# Shaping an antibody interface against a Hymenobacter TUDOR domain protein

The target is the hypervirulence associated protein TUDOR domain-containing protein from Hymenobacter, possibly just one domain of it. The site combines a stretch of strand, a glycine-rich loop and a second loop near the N-terminus.

Target sequence: MSKEPRSSTFSVGQRVEASHSNPKYNQRQGPITEKVGGGVYAVRFAERTRTVAKRTVTDPAETKNFKLGSLQLVAAAQAPDGEPGAAVQGTLFG

The binder is an antibody Fv, made of heavy chain (HC) and light chain (LC) variable domains.

Starting sequences: VH: QVQLLESGGKLVKPGGSLRLSCAASGFTFSKHRMIWIRQAPGKGLEWISYILENNDFTIYADSLMGRFTISRDNAKNSLYLQMNSLRTEDTAVYYCARLVPVSETRIRGNYKIDHWGQGTLVTVSS VL: DIVMTQSPLSLPVTPGEPASISCRSSQSLLDNDGNSQLEWYLQKPGQSPQLLIYLASNRFSGVPDRFSGSGSGTDFTLKISRVEAEDAGVYYCMQGFLFPFTFGGGTKVEIK

Structure prediction before any mutation:
């Protein structure tokens, strides 16, 4: 009997982009720093700025937890295979 | 010796509210994640909720429809479950349980439930 | 939600005989690190559940070696090589792979 296929999940150190209803967290990127469990991951965001109504808003650096379905792997720059930075694709659906 | 002791279970009417407590001893409570699990009479086990080492992240079974709130007071070594809008199907023994990591260095995010409390009975009936 | 299906529902066993309990999940519990997040618990009559096996096959501290877990992905088995009277109770599998954590329906092991 063959082994069951792996479910799509993430590992610590992978870089992801978050989807979130709060603009403070939406489309922010960062490395996964912890597998919290149950399909939840901690992601570390660096400080960023964005423009809202002609004002600069600063989103501070922080760590936030996300469910699997709210994260996508960040594709590395498109390069020939075999080197660090090659794109890594994950399925984000549960 | 690790001990978890639930209290506060009693008879309440449908629509009522009740707060359960879980007193922890014999370990550093603030370093452990905690869960609530329930068991209806003569039935199986149902996970209810999960809380980190602090109150910053909680998650619930969808079947609770937002009626329950898990919280903790690390200074008092206590875990709580606030239950609102109680229904007859919430009748169960409620257990608190402790999570420990499976491995400190190799398998992050994998936890096991190594201790369960004795349970406290909540009965929801007219 | 991941559905956990146990069989059989009831398992009468003569002391000294083997027992085997099946647990199937509605989707794979195998993570990217090669672990199946599947646990086995025993609830003896009148007691709280106690952990037997974690990550599908690892015996918890103090659990006798007559208990063994196997399987990966979606199909899991708990075996008791020689059932003893103290092994009577209800056995539950549980997945910790995705919230909500879910349990199987239980297998009642009765000693004849």
């Amino acid at each position: 009997m063959s082994k069951e296929p792996r479910s799509s999940t993430f590992s610590v150190g992978q870089r992801v982009e978050a989807s979130h209803s709060n603009p403070k967290y939406n489309q922010r990127q960062g490395p996964i720093t912890e597998k919290v469990g149950g399909g939840v991951y901690a992601v570390r965001f660096a400080e960023r700025t964005r423009t809202v109504a002609k004002r600069t808003v600063t989103d501070p650096a922080e760590t936030k937890n996300f469910k699997l379905g709210s994260l996508q792997l960040v594709a590395a720059a498109q390069a020939p295979d075999g080197e660090p930075g090659a794109a890594v694709q994950g399925t984000l659906f549960g | 010796q690790v001990q978890l002791l639930e209290s506060g279970g009693k008879l309440v009417k449908p629509g009522g509210s009740l707060r359960l407590s879980c007193a922890a001893s014999g370990f550093t409570f603030s370093k452990h994640r905690m869960i609530w699990i329930r068991q209806a009479p003569g039935k199986g086990l149902e996970w209810i909720s999960y809380i980190l080492e602090n109150n910053d992240f909680t998650i619930y079974a969808d079947s609770l429809m937002g009626r329950f709130t898990i919280s903790r007071d690390n200074a008092k070594n206590s875990l709580y479950l606030q239950m609102n809008s109680l229904r007859t199907e919430d009748t169960a023994v409620y257990y608190c349980a402790r999570l420990v990591p499976v491995s400190e260095t190799r398998i992050r995010g994998n936890y096991k439930i190594d201790h369960w409390g004795q349970g406290t009975l909540v009965t929801v009936s007219s | 939600d991941i559905v956990m299906t146990q069989s059989p529902l009831s398992l009468p066993v003569t002391p000294g005989e083997p027992a085997s309990i099946s647990c199937r999940s509605s989707q794979s519990l195998l993570d990217n690190d090669g672990n199946s997040q599947l646990e086995w618990y025993l609830q003896k009559p009148g007691q709280s559940p106690q952990l037997l096996i974690y990550l599908a096959s690892n015996r918890f501290s103090g659990v006798p070696d007559r208990f063994s877990g196997s399987g990966s992905g979606t199909d899991f088995t708990l075996k008791i090589s020689r059932v003893e009277a103290e092994d009577a109770g209800v056995y539950y599998c549980m997945q910790g792979f995705l919230f909500p954590f879910t349990f199987g329906g239980g297998t009642k092991v009765e000693i004849k």

Binder residues carry an HC or LC label, and all others belong to the target. Numbering runs sequentially along each chain instead of following an antibody scheme. All structures and binding effects here are computed, not measured, and may be mistaken.

At the start, HC R33 forms a salt bridge with target E34, while LC D31 and LC D33 pair with target K35. LC N32 hydrogen-bonds to target T9. LC F97, LC F99 and LC F101 gather around the target's glycine loop, G37 to G39, and HC F57 rests against target V40 and N65. Each mutant is made from, and compared with, the best design so far, called the template.

## Around the charged pair E34 and K35

In our computational screen, HC I59V + LC D33N is predicted to weaken binding. HC I59 only grazes target K67, whereas LC D33 makes a salt bridge with target K35. Asparagine keeps the shape of aspartate but drops its charge, a plausible cause of the loss. The mutant cannot be placed reliably on the target, however, and the two swaps are not separated. The template stays.

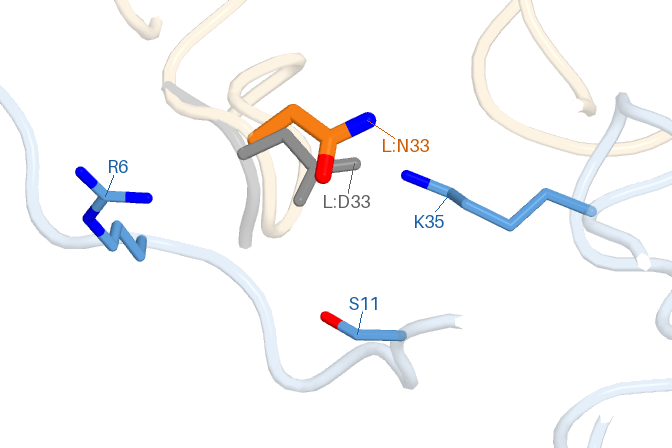
LC D33N, laid onto the template's pose near target R6, S11 and K35, with the old side chain gray, the new one orange and target residues blue. In every panel, a dashed line is a polar contact in that particular model; only those that persist from model to model count as bonds in the text.

HC Y111L + LC G96D is worth a look, because it is predicted to improve binding. HC Y111 brushes target E34 and V36, and the smaller leucine has no lasting contact. LC 96 goes from a light touch on target G38 to a backbone-to-backbone hydrogen bond, which does not use the new acidic group.

Elsewhere, HC R106 settles against target E34 and bonds backbone to backbone with K35, and HC Y50 leans on target V36, although HC R33 loses its hydrogen bond to the V36 backbone. The benefit may come from this resettling, but neither swap can be credited alone. Both enter the template.

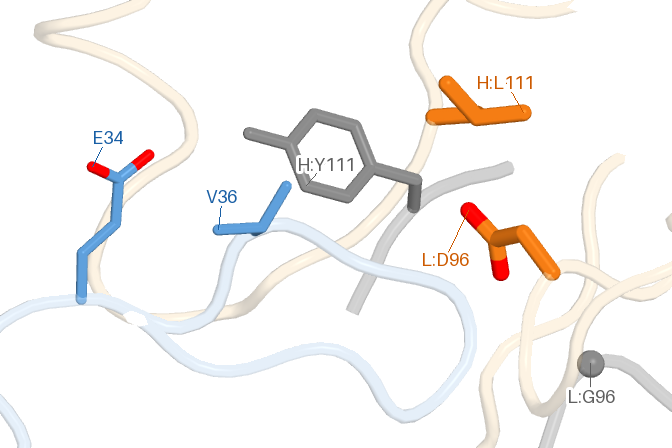
HC Y111L + LC G96D, shown with target E34 and V36.

HC V102P likely makes a better binder than the template. The valine has no steady partner on the target, and the proline only skims E34, but HC R106 gains a hydrogen bond to the backbone of target T33. Proline restricts backbone rotation, so it may hold the third HC binding loop, CDR-H3, in a shape that suits the target strand. The swap is carried forward.

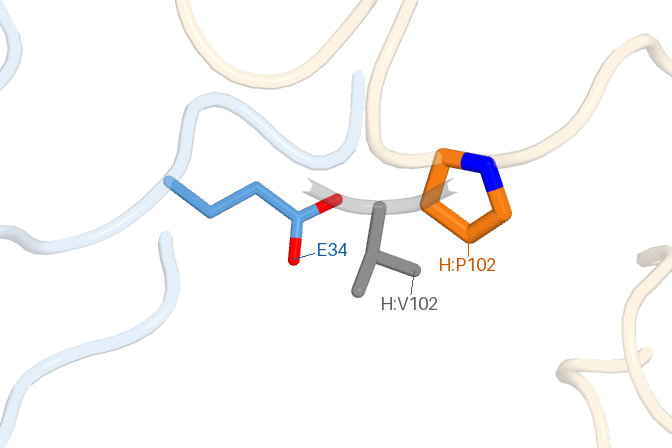
HC V102P beside target E34.

The HC R33Y mutant's predicted grip on the target is far looser than before. Arginine supplies the salt bridge to target E34, and with tyrosine no dependable bound arrangement emerges. Tyrosine is large and can hydrogen-bond, but it has no positive charge to offer a glutamate. This single swap suggests that the charge pairing matters, and the template keeps its arginine.

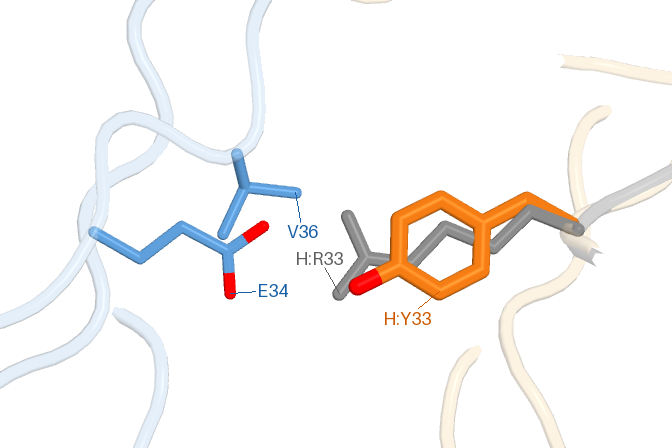
HC R33Y, laid onto the template's pose, with target E34 and V36.

## The T9 loop and the strand backbone

Applied to the template, HC G109D + LC F97T is computed to strongly disfavor binding. HC G109 lies close to target K35 and G37, where an added side chain may not fit. LC F97 lays its ring against target T9 and bonds through its backbone to G39, and threonine would offer much less packing surface. The mutant's placement is too uncertain to show which change matters more, and neither is kept.

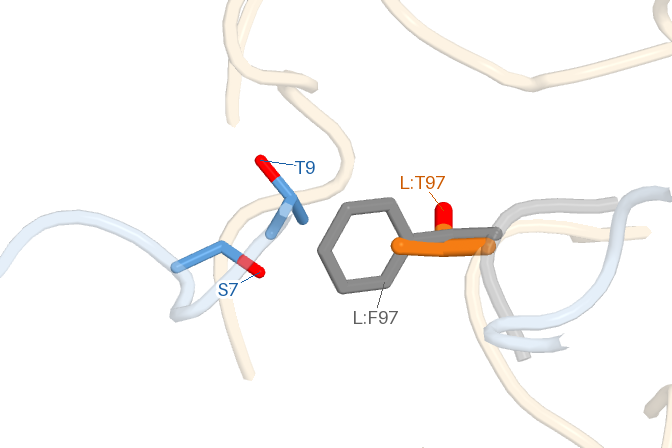
LC F97T with target S7 and T9.

In the model, the HC R106S + LC N32D mutant seems to bind much less strongly than the template. HC R106 runs along target T33, E34 and K35. LC N32 hydrogen-bonds to target T9 and S11 and nestles against T9 and F10. Serine lacks arginine's reach, while aspartate replaces a side-chain hydrogen bond donor with a negative charge, between two existing aspartates. Either could be costly, but there is no trustworthy complex to inspect. The pair is dropped.

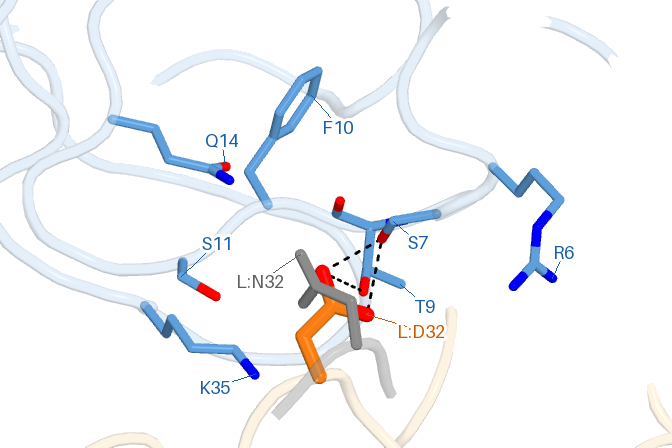
LC N32D among target R6, S7, T9, F10, S11, Q14 and K35.

## V40, K67 and the glycine loop

Our screen predicts that HC I59L leaves binding about unchanged. Isoleucine and leucine are equally sized hydrocarbons that branch differently, and both make only glancing contact with target V40 and K67. This edge of the interface appears indifferent to the branching. The template retains isoleucine.

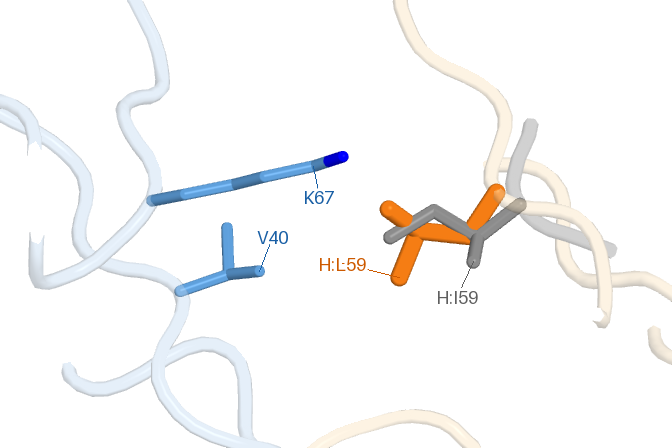
HC I59L near target V40 and K67.

HC L52I + LC F99R deserves a look, because it sharply impairs predicted binding. HC 52 loses its faint contacts with target V36 and N65. LC 99 keeps its backbone hydrogen bond to target G38, but the ring's packing against G38 and V40 disappears, the arginine lands near target K67, and the binder shifts. Trading nonpolar contact for two neighboring positive charges is a likely cause, though the HC swap may contribute. Neither is adopted.

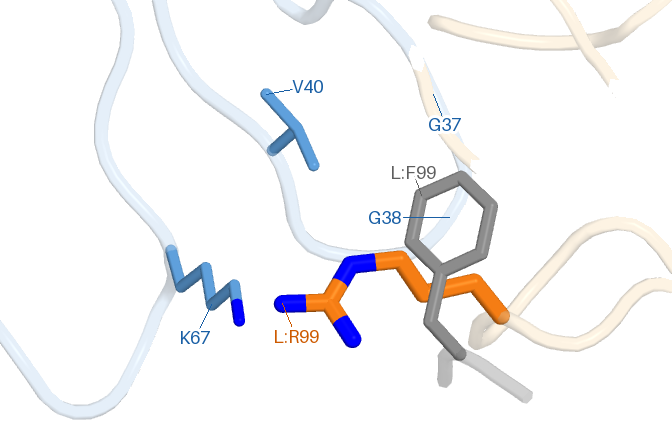
LC F99R with target G37, G38, V40 and K67.

With LC F101S, the binder is likely far poorer than the template. The phenylalanine sits against target G38, and serine makes no stable contact. The effect spreads to the other chain, where HC R106 loses its hold on target T33, E34 and K35. New contacts from HC I59, HC G109 and HC L111, to target K67, K35 and G37 respectively, do not compensate. A bulky nonpolar residue here may help support the neighboring loops. The template is unchanged.

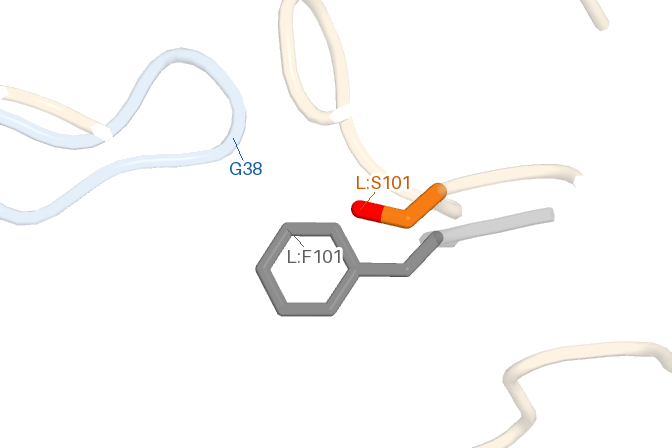
LC F101S beside target G38.

## CDR-H3 and its neighbors along the strand

The modelled grip of HC G109L + LC D33N is much looser than the template's. Leucine adds bulk where HC G109 approaches target K35 and G37. Asparagine neutralizes LC D33, which bridges to target K35 and now also hydrogen-bonds to S11. No convincing bound structure results, so crowding and lost charge remain inferences. Both fit the earlier mutants at these positions, although neither position is changed alone. The pair is set aside.

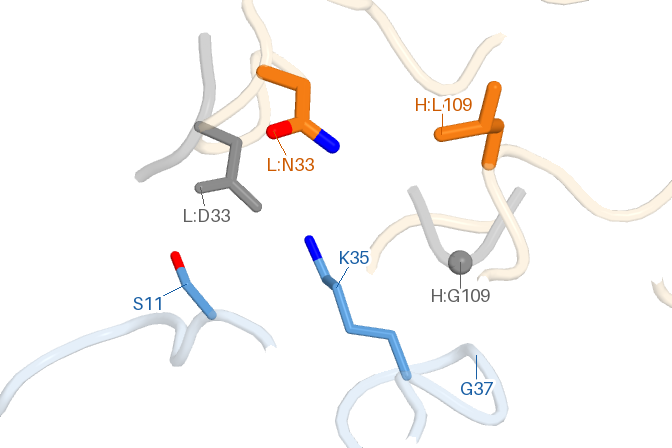
HC G109L + LC D33N with target S11, K35 and G37.

Introduced into the template, HC R33L + HC R106A heavily disfavors binding in the prediction. Both arginines engage target E34, HC R33 through a salt bridge and HC R106 by lying against it while bonding to the backbone on either side. Leucine and alanine would strip these positive charges from around the glutamate. The model finds no reliable position for the mutant, and both arginines stay.

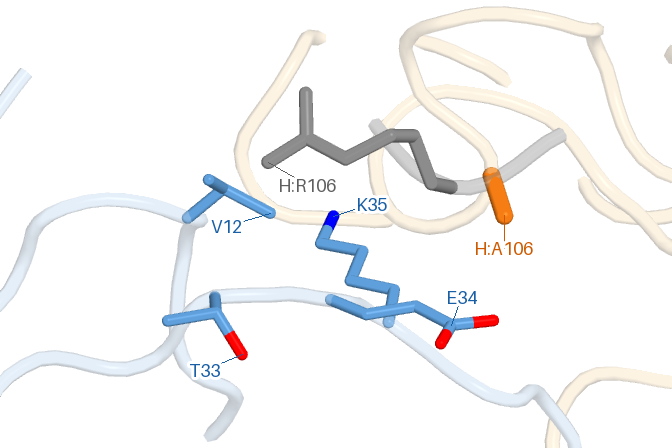
HC R106A, laid onto the template's pose, with target V12, T33, E34 and K35.

It seems from the prediction that HC T105V + HC I107G binds less strongly than the template. HC 105 loses a marginal contact with target K35. HC I107 presses against target V12, a natural match of two nonpolar side chains, whereas glycine only brushes V12 and K35. Between the swaps, HC R106 lets go of target T33, E34 and K35, which suggests that its neighbors help position it. Neither swap is retained.

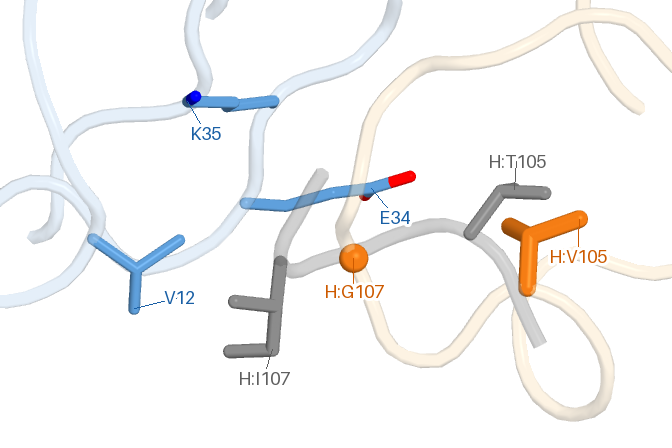
HC T105V + HC I107G with target V12, E34 and K35.

In the screen, HC Y50N + HC R108S is predicted to strengthen binding. In the current template HC Y50 only grazes target V36, and asparagine has no steady contact. HC 108 touches target K35 lightly as either residue. The visible gain is at HC L52, which now fits against target V36. Removing the ring may let it approach, and removing a positive charge near K35 may ease repulsion, but the contacts do not settle this. Both swaps join the template.

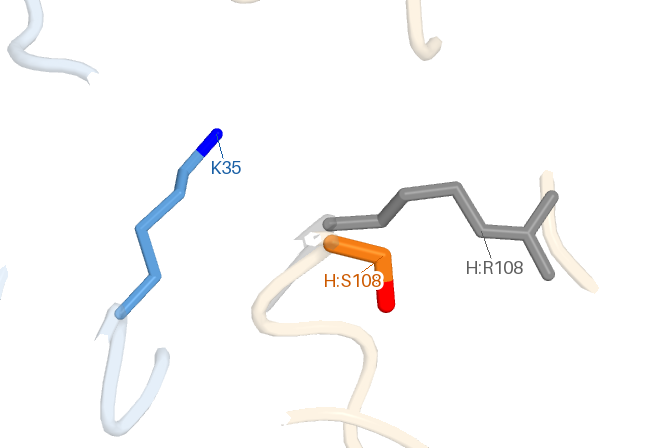
HC R108S near target K35.

HC I107P merits attention, because it is expected to impair binding. Proline gives up the packing against target V12 and only skims K35, while HC R106 loses its backbone hydrogen bond with K35. As with the glycine-containing mutant, losing the isoleucine coincides with a poorer fit along the strand, so its nonpolar side chain may anchor the loop. Isoleucine remains in the template.

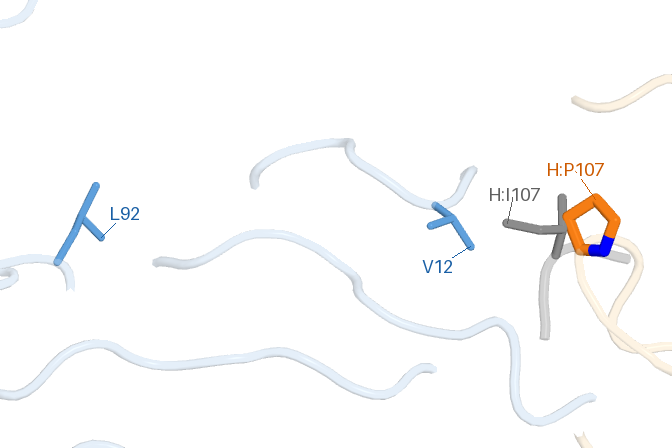
HC I107P with target V12 and L92.

## The aromatic contacts and the acids facing K35

HC F57L + LC D33E likely gives a much poorer binder than the template. Leucine keeps the phenylalanine's contact with target N65 but loses V40. Glutamate has the charge of LC D33, yet makes neither its salt bridge to target K35 nor its hydrogen bond to S11, so length appears to matter too. HC R106 and HC I107 also lose contacts with target E34, K35 and V12, while HC G109 gains a backbone bond to K35. Both swaps are left out.

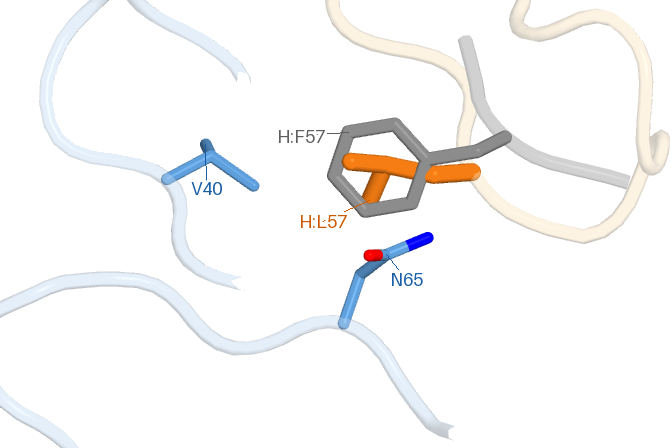
HC F57L with target V40 and N65.

The LC L98I + LC F101L mutant's computed grip is tighter than before. LC L98 merely brushes target G38, G39 and L68, whereas isoleucine sits snugly against G38. LC 101 meanwhile loses its own G38 contact, just as it does with serine. Leucine may preserve nonpolar support that serine cannot, or LC I98 may make up for the missing ring. The two swaps enter the template together.

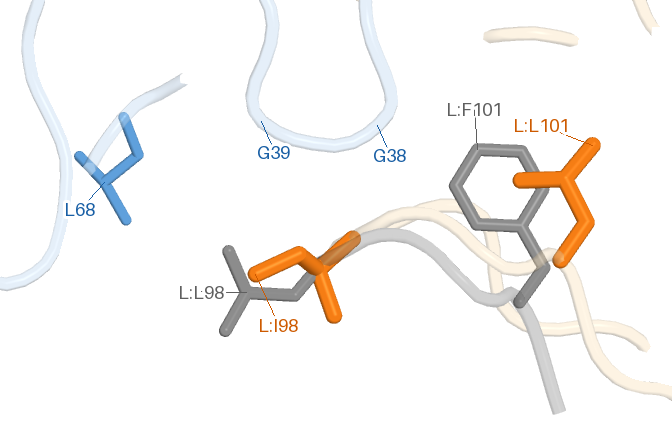
LC L98I + LC F101L with target G38, G39 and L68.

Applied to this template, LC D31I + LC D33L is predicted to disfavor binding. The salt bridges to target K35 vanish, along with the hydrogen bond to S11. Isoleucine only glances off target T9 and K35, and leucine finds no steady partner. Between them, LC N32 loses much of its hold on target T9, and a new contact between HC I59 and target K67 does not offset the losses. Hydrocarbon side chains seem ill suited to this polar patch, so the aspartates stay.

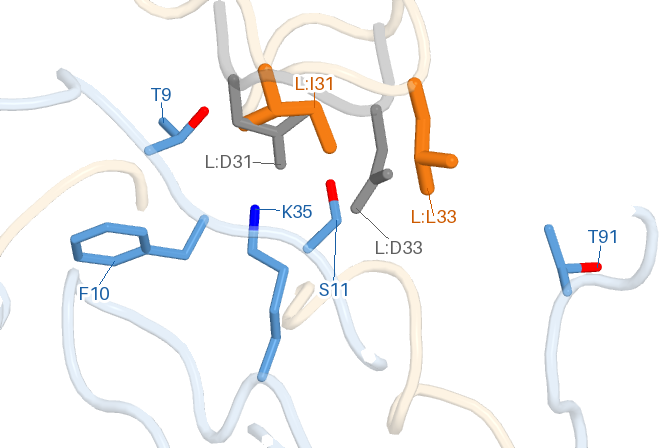
LC D31I + LC D33L with target T9, F10, S11, K35 and T91.

## The interface as a whole

The best design overall carries HC Y50N + HC V102P + HC R108S + HC Y111L + LC G96D + LC L98I + LC F101L. It is predicted to bind far better than the starting antibody, and its interface is modelled with confidence.

Final sequences: VH: QVQLLESGGKLVKPGGSLRLSCAASGFTFSKHRMIWIRQAPGKGLEWISNILENNDFTIYADSLMGRFTISRDNAKNSLYLQMNSLRTEDTAVYYCARLVPPSETRISGNLKIDHWGQGTLVTVSS VL: DIVMTQSPLSLPVTPGEPASISCRSSQSLLDNDGNSQLEWYLQKPGQSPQLLIYLASNRFSGVPDRFSGSGSGTDFTLKISRVEAEDAGVYYCMQDFIFPLTFGGGTKVEIK

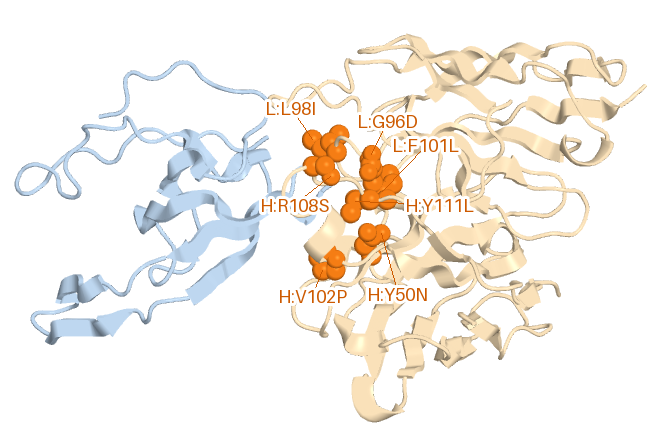
The whole final complex, with the target pale blue, the binder pale orange and side chains that differ from the start as orange spheres.

The predictions favor a binder that answers both charges on the target strand, with arginine at HC 33 for E34 and aspartates at LC 31 and LC 33 for K35. They also favor HC R106 lying along that strand, and asparagine at LC 32 to hydrogen-bond with the target's T9 loop. Nonpolar side chains surround this polar center: HC I107 meets target V12, HC L52 meets V36, HC F57 and LC F99 cover V40, and LC F97 covers T9. The target's glycine loop is held by backbone hydrogen bonds from LC D96, LC F97 and LC F99, with LC I98 and HC L111 fitting against it.

The predicted gains come mostly from positions with little direct contact, such as proline at HC 102, where a swap appears to help other residues fit. The predictions argue against removing the charge partners, putting serine at LC 101 or giving up the isoleucine at HC 107. On the less direct evidence of paired swaps, they also favor keeping glycine at HC 109, keeping the acid at LC 33 short, and avoiding a positive charge at LC 99, next to target K67.